User: The target is an MGMT family protein from Candidatus Saccharibacteria.

Target sequence: MVNNGNLQQAVYKLMSILPAEKVTTYGDLAVMAGSPGAARIVGGIAHSGPEELPWHRLVNVQGGLAIGYPGGQDAQRQLLAHDGIDCDNQYRVCDFATRRWRPKL

Starting minibinder: MSKEDIAEFAKLLLKYYGESPEVRELAERAIAKLKARGIEPYVFPGVEGPPSPEEVEIIISLLREFLAEN

The predicted pose of the binder on its target:
């Protein structure tokens, strides 16, 4: 039986410790939260998540920004730029392999 | 989880698992209530294809909770 409440709590915790100048993905959060098949549910959690968490640093597996981000991909890009994270003109995080959070544990 | 997210999940469940009468009935009830409220599905980029088995279980639970409260 899958426990939806545990997934949400784990995702919020992971976002709260996401290092400065790093990004993460829906799939990576799902894996780290113990529910590797639930990337889509992570997306829903992020959509309604607390505003103080760095949801603008949540990207897809190719480093791509969210088309439906509030204010559009330009708004997300501006927030990422404020954090020192550059994106290209196709709305993908530059140097994504380095920027992608890979916690030891 | 927003009502727009729930609408998208119901639509996906119906699309990929609607041959099950139980799934179809659940998803159609949720869609009807959400549509009556003017709520449109919200599609998350970067996640494609049918919901995984784990996601199906979570979505069914979310739809049942929504219908019990609405």
């Amino acid at each position: 039986m899958v426990n939806n409440g545990n997934l949400q709590q784990a995702v919020y915790k992971l976002m709260s410790i996401l290092p400065a100048e790093k990004v993460t993905t829906y799939g990576d959060l799902a894996v780290m939260a113990g529910s590797p098949g639930a990337a889509r549910i992570v997306g829903g959690i992020a959509h309604s998540g607390p505003e103080e968490l760095p949801w603008h640093r949540l990207v897809n597996v190719q480093g791509g920004l969210a088309i439906g981000y509030p204010g559009g991909q330009d708004a997300q890009r501006q927030l990422l730029a404020h954090d020192g994270i550059d994106c290209d003109n196709q709305y993908r995080v530059c140097d994504f392999a380095t920027r992608r959070w890979r916690p030891k544990l | 989880m927003s009502k727009e997210d729930i609408a998208e999940f119901a639509k996906l469940l119906l699309k990929y698992y609607g041959e099950s009468p139980e799934v179809r009935e659940l998803a159609e009830r949720a869609i009807a209530k959400l549509k009556a409220r003017g709520i449109e599905p919200y599609v998350f980029p970067g996640v494609e294809g049918p919901p995984s088995p784990e996601e199906v279980e979570i979505i069914i639970s979310l739809l049942r909770e929504f219908l019990a409260e609405n």

Reply: All structures and binding effects discussed here are computed predictions, not measurements.

User: The binder's loop residue Tyr42 rests against target His47 and Gly68. What does Y42K do to affinity?

Reply: It reduces predicted affinity, so the starting design remains the parent. Lysine keeps His47 but loses Gly68, although binder Val47 now reaches target Tyr26. A flat ring probably covers this patch better than a flexible, charged chain.

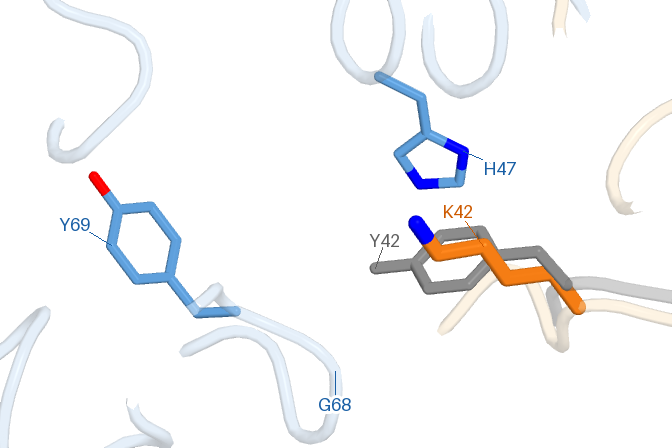
Y42K beside target His47, Gly68 and Tyr69, with the old side chain gray, the new one orange and the target blue. Only one of the repeated predictions is pictured each time, with dashes for its possible hydrogen bonds; the discussion ignores those that don't recur across predictions.

User: In binder helix 3, Glu55 lies along target Gly37 to Ile41, hydrogen bonding to the Ala39 and Arg40 backbone and forming a salt bridge with Arg40. Ile58 touches target Val2, Asn4 and Ile41. Is E55M with I58K likely to be harmful?

Reply: Yes, likely very harmful. No reliable binding arrangement emerges. Methionine cannot reproduce the carboxylate's bonds, and lysine brings charge to a largely greasy spot; either could be responsible.

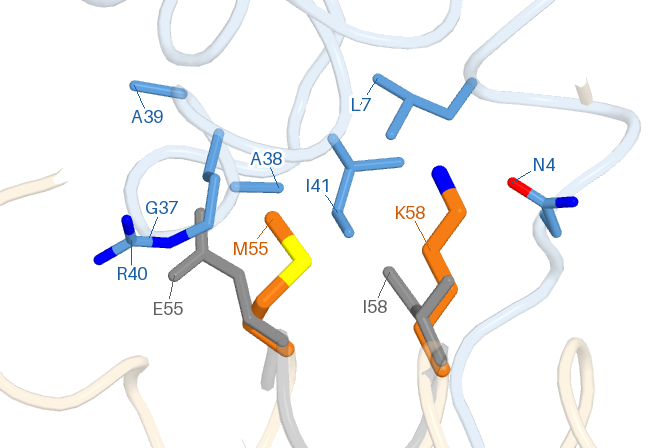
E55M and I58K overlaid on the parent's pose, near target Asn4, Arg40 and Ile41.

User: Binder Lys15 has no lasting target contact, while Pro45 touches target Ala66. With K15Q and P45E, does the binder become less sticky?

Reply: No, it is predicted to become stickier, and this candidate becomes the parent. Gln15 also makes no lasting contact, and Glu45 lies against target Ile67. Removing proline may let the loop settle better, but the replacements' contributions cannot be separated.

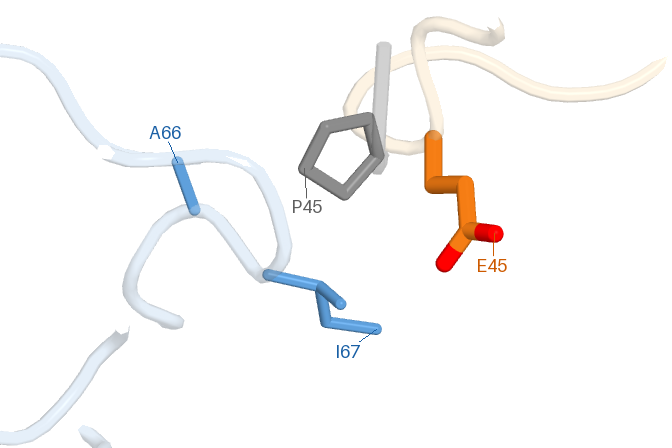
P45E near target Ala66 and Ile67.

User: Phe9, in binder helix 1, sits against target Arg40 and Ile41, and Glu48 only grazes Arg40. What do F9E and E48M do together?

Reply: They sharply reduce predicted affinity. Glu9 keeps Arg40 but loses Ile41, Met48 still only grazes Arg40, and binder Phe44 loses its contact with that arginine. Losing the ring's hydrophobic cover is a plausible cause.

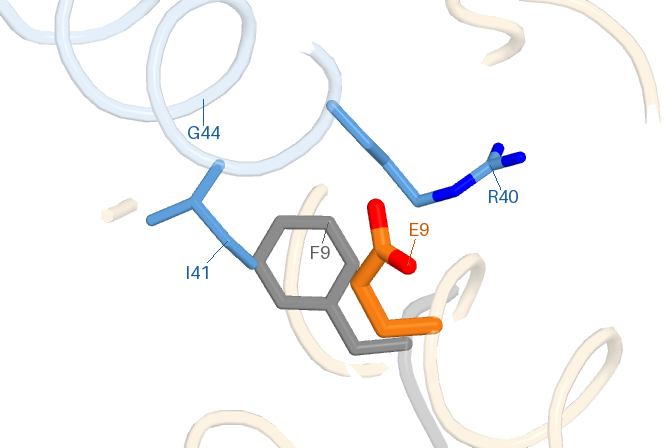
F9E near target Arg40, Ile41 and Gly44.

User: Binder Gly46 brushes target Tyr26 and Asn60. Glu54 hydrogen bonds to target Ser35 and the Gly37 backbone. Are G46Y and E54F likely to hurt?

Reply: Yes, likely a great deal. Tyr46 meets target Tyr26 and Gly43, and Phe54 meets Val2, Ser35 and Ala38, but Glu54's hydrogen bonds vanish and binder Phe44 leaves Arg40. The added packing apparently cannot offset lost polar bonds or a less flexible loop.

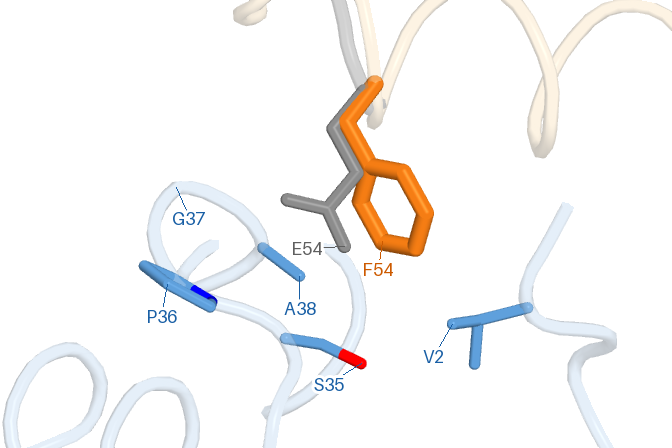
E54F near target Val2, Ser35, Gly37 and Ala38.

User: Glu4, in binder helix 1, has no persistent target contact. Does E4R make the binder less sticky?

Reply: Yes, less sticky in the prediction. Arg4 makes no persistent contact either, and binder Phe44 gains one with target His47, so the contacts do not explain the decline.

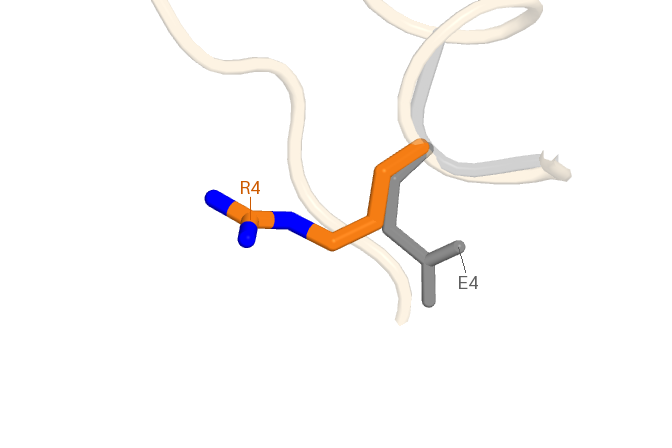
E4R, with no target residue close enough to draw.

User: The binder's loop residue Phe44 touches target Tyr26, Arg40 and Gly43, and Leu62 touches target Asn4. What does F44H with L62A do to affinity?

Reply: Predicted affinity falls steeply, with no dependable docking. Both replacements remove hydrophobic surface, which may weaken the interface or the binder's own packing.

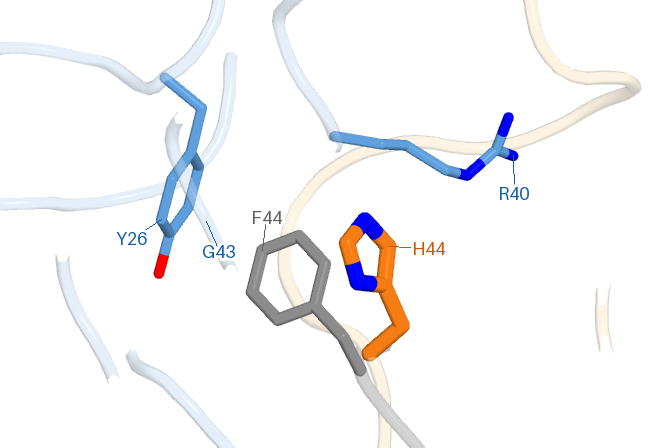
F44H near target Tyr26, Arg40 and Gly43.

User: Binder Leu12 leans on target Arg40, and Gly49 hydrogen bonds to it through the backbone. Is L12M with G49V likely to be harmful?

Reply: Yes, likely severely, and the binder's placement becomes uncertain. Valine may disfavor a loop shape that glycine allows, though Met12 could also contribute.

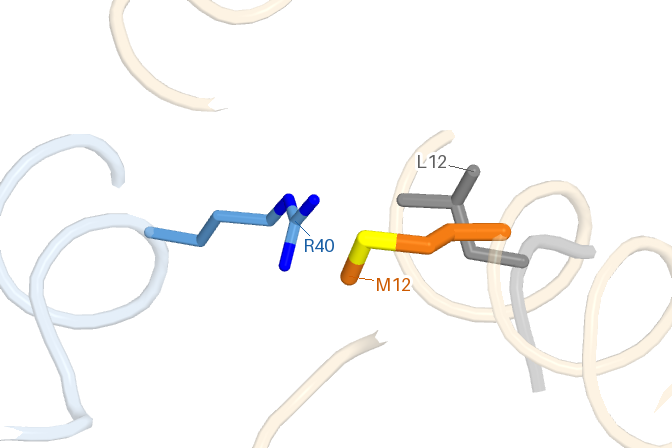
L12M beside target Arg40.

User: Binder Phe44 contacts target Tyr26, Arg40 and Gly43, while Ile59 contacts Ile41. Do F44Y and I59F make the binder less sticky?

Reply: Yes, far less sticky as modelled. Tyr44 touches target Gly68 instead, and Phe59 touches Arg40 and Ile41. Binder Ser2, Phe9 and Tyr42 lose their contacts with target Ser48, Arg40 and His47, respectively. The extra bulk may push the binder out of position.

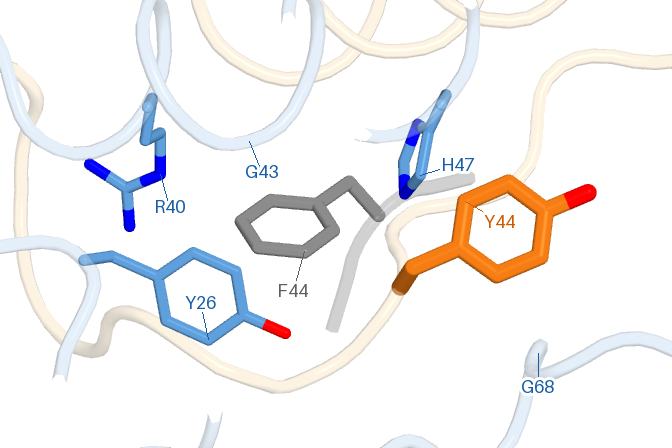
F44Y among target Tyr26, Arg40, Gly43, His47 and Gly68.

User: The binder's loop residue Val47 lies against target Ala39 and Arg40, with a backbone hydrogen bond to Arg40. What does V47Q do to affinity?

Reply: It greatly raises predicted affinity, making this the new parent. Gln47 keeps only the packing against Arg40. Binder Phe44, however, leaves Arg40 and gains target His47, Ala66 and a backbone hydrogen bond with Ile67. The benefit seems indirect: replacing the branched valine may let the loop seat that ring more fully.

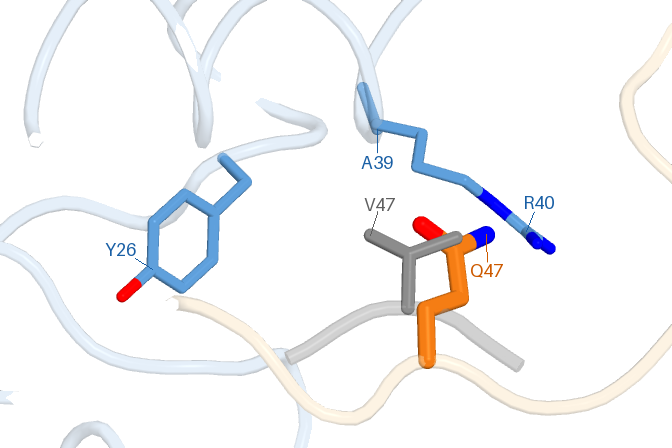
V47Q near target Tyr26, Ala39 and Arg40.

User: Binder Phe44 now nestles among target Tyr26, Gly43, Ala46, His47, Ala66, Gly68 and Tyr69, pairing backbones with Ile67 and Gly68. Glu55 still bonds to the target's Ala39 and Arg40 backbone. Is F44Y with E55D likely to hurt?

Reply: Yes, likely badly, and no convincing complex forms. Both look conservative, but the hydroxyl may crowd the pocket, and aspartate may be too short to reach the backbone.

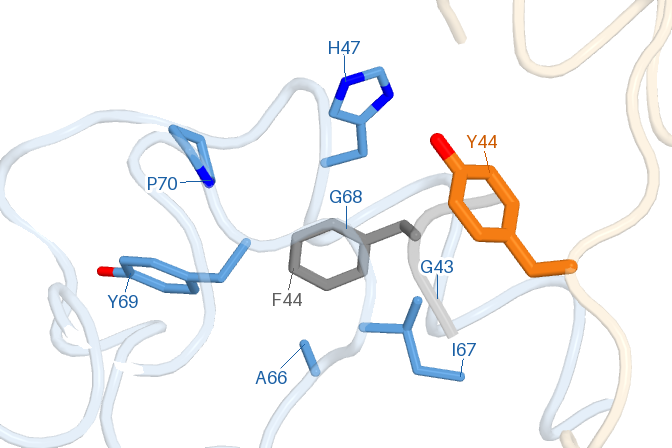
F44Y overlaid on the parent's pose, near target Gly43, His47 and Ala66 to Pro70.

User: Does E55Y alone, replacing that same backbone-bonding glutamate, make the binder less sticky?

Reply: Yes, it is expected to be much less sticky, with no trustworthy pose. This isolates position 55. Target Ala39 and Arg40 lie at the start of a helix, where exposed backbone NH groups probably favor a carboxylate over a bulky ring.

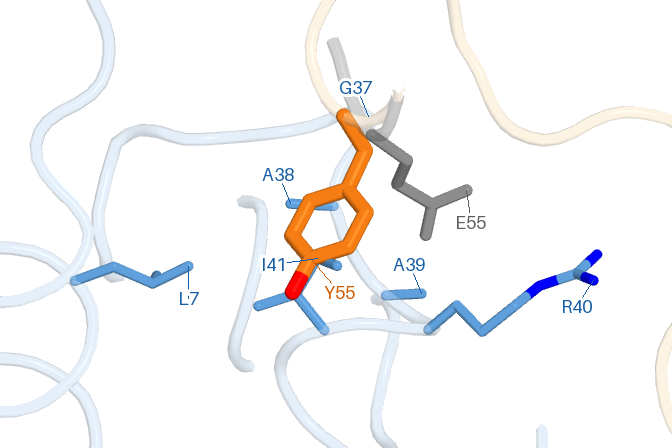
E55Y overlaid on the parent's pose, near target Leu7 and Gly37 to Ile41.

User: Binder Gly49 bonds to target Arg40 through its own backbone, and Glu55 caps that target helix. What do G49W and E55M do to affinity?

Reply: They reduce it heavily in the prediction, leaving the pose unresolved. Losing the carboxylate may be enough, and tryptophan could also distort the loop.

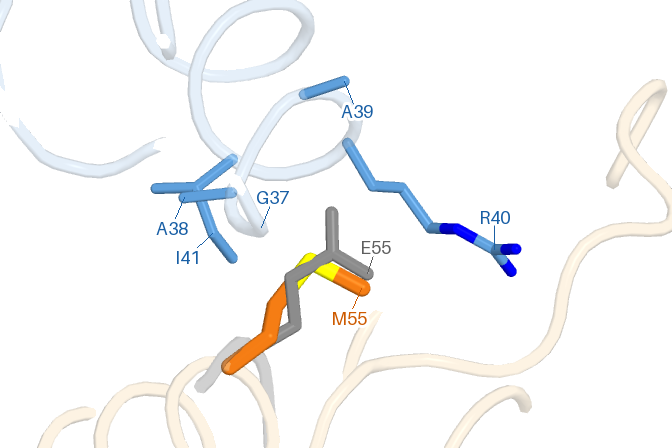
E55M overlaid on the parent's pose, near target Gly37 to Ile41.

User: Binder Phe44 fills its pocket, while Pro51 only skims target Arg40. Is F44L with P51K likely to be harmful?

Reply: Yes, likely very harmful, with no clear bound position. Leucine lacks the ring's broad face, while lysine may loosen the loop and repel Arg40.

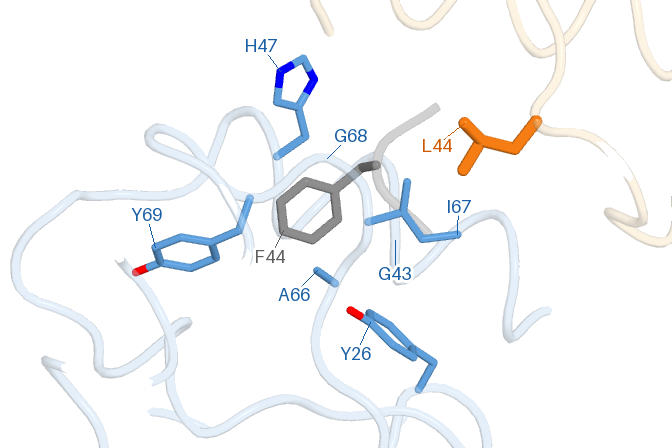
F44L overlaid on the parent's pose, near target Tyr26, His47 and Ala66 to Tyr69.

User: With only F44S, replacing that pocket-filling ring, does the binder become less sticky?

Reply: Yes, predicted stickiness drops greatly. Ser44 holds no lasting contact. Binder Tyr42 loses target His47 and its hydrogen bond to Gly68, and Glu45 loses Tyr26, though Gln47 gains a backbone bond to Arg40. The ring appears to anchor its neighbors too.

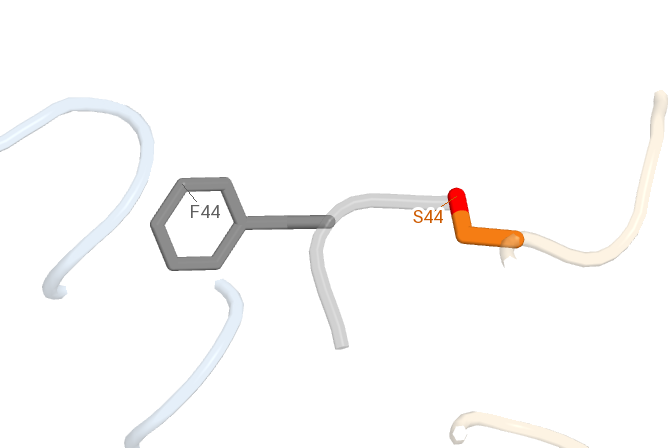
F44S, with the parent laid onto the candidate's pose and no target residue close enough to draw.

User: Binder Tyr42 touches target His47 and bonds to the Gly68 backbone, and Glu55 bonds to the Ala39 and Arg40 backbone. What do Y42H and E55S do to affinity?

Reply: Computed affinity falls sharply, and no pose is credible. Both side chains are shorter and may not reach those partners.

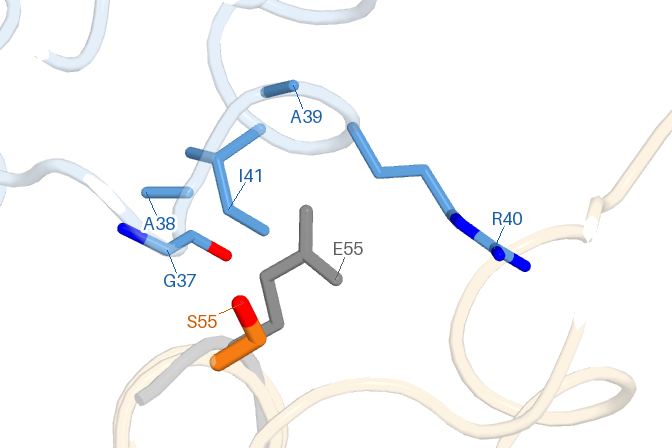
E55S overlaid on the parent's pose, near target Gly37 to Ile41.

User: Binder Asp5 touches and hydrogen bonds to target His47, and binder Gln47 rests on Arg40. Are D5T and Q47D likely to hurt?

Reply: Yes, likely by a wide margin. Thr5 keeps only the hydrogen bond, and binder Ser2 switches from target Ser48 to His47. Asp47 keeps Arg40 and adds a backbone bond to it, but binder Phe44 loses target Gly43 and its Ile67 bond. That may partly undo the ring's improved seating.

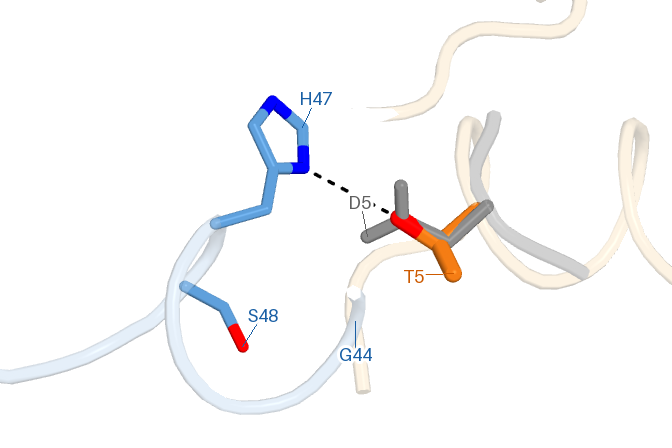
D5T near target Gly44, His47 and Ser48.

User: Which design is best overall, and what does this target want?

Reply: The candidate carrying K15Q, P45E and V47Q, which is predicted to bind far better than the start, with a confidently modelled interface.

Final sequence: MSKEDIAEFAKLLLQYYGESPEVRELAERAIAKLKARGIEPYVFEGQEGPPSPEEVEIIISLLREFLAEN

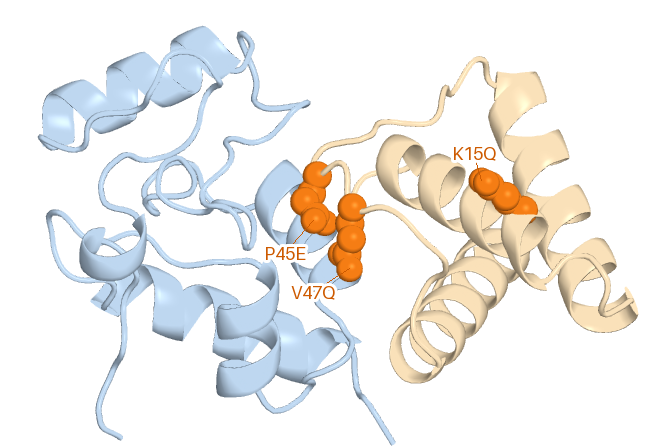
The final complex, with the target pale blue, the binder pale orange and side chains differing from the start as orange spheres.

The predictions favor two anchors on the binder: phenylalanine at 44, between target Tyr26, His47 and the Ala66 to Tyr69 loop, and glutamate at 55, against the target's Ala39 and Arg40 backbone. They also favor tyrosine over lysine at 42, and glutamine over valine at 47.

Evidence from paired replacements is less certain. It supports keeping hydrophobic Phe9, Leu12, Ile58 and Ile59 in the binder around target Arg40 and Ile41, Asp5 and Glu54 for hydrogen bonds, and glycines at 46 and 49 in the loop.

The predictions argue against changing either anchor, crowding the loop, reversing the charge at binder position 4, or giving up hydrogen bonds for aromatic bulk.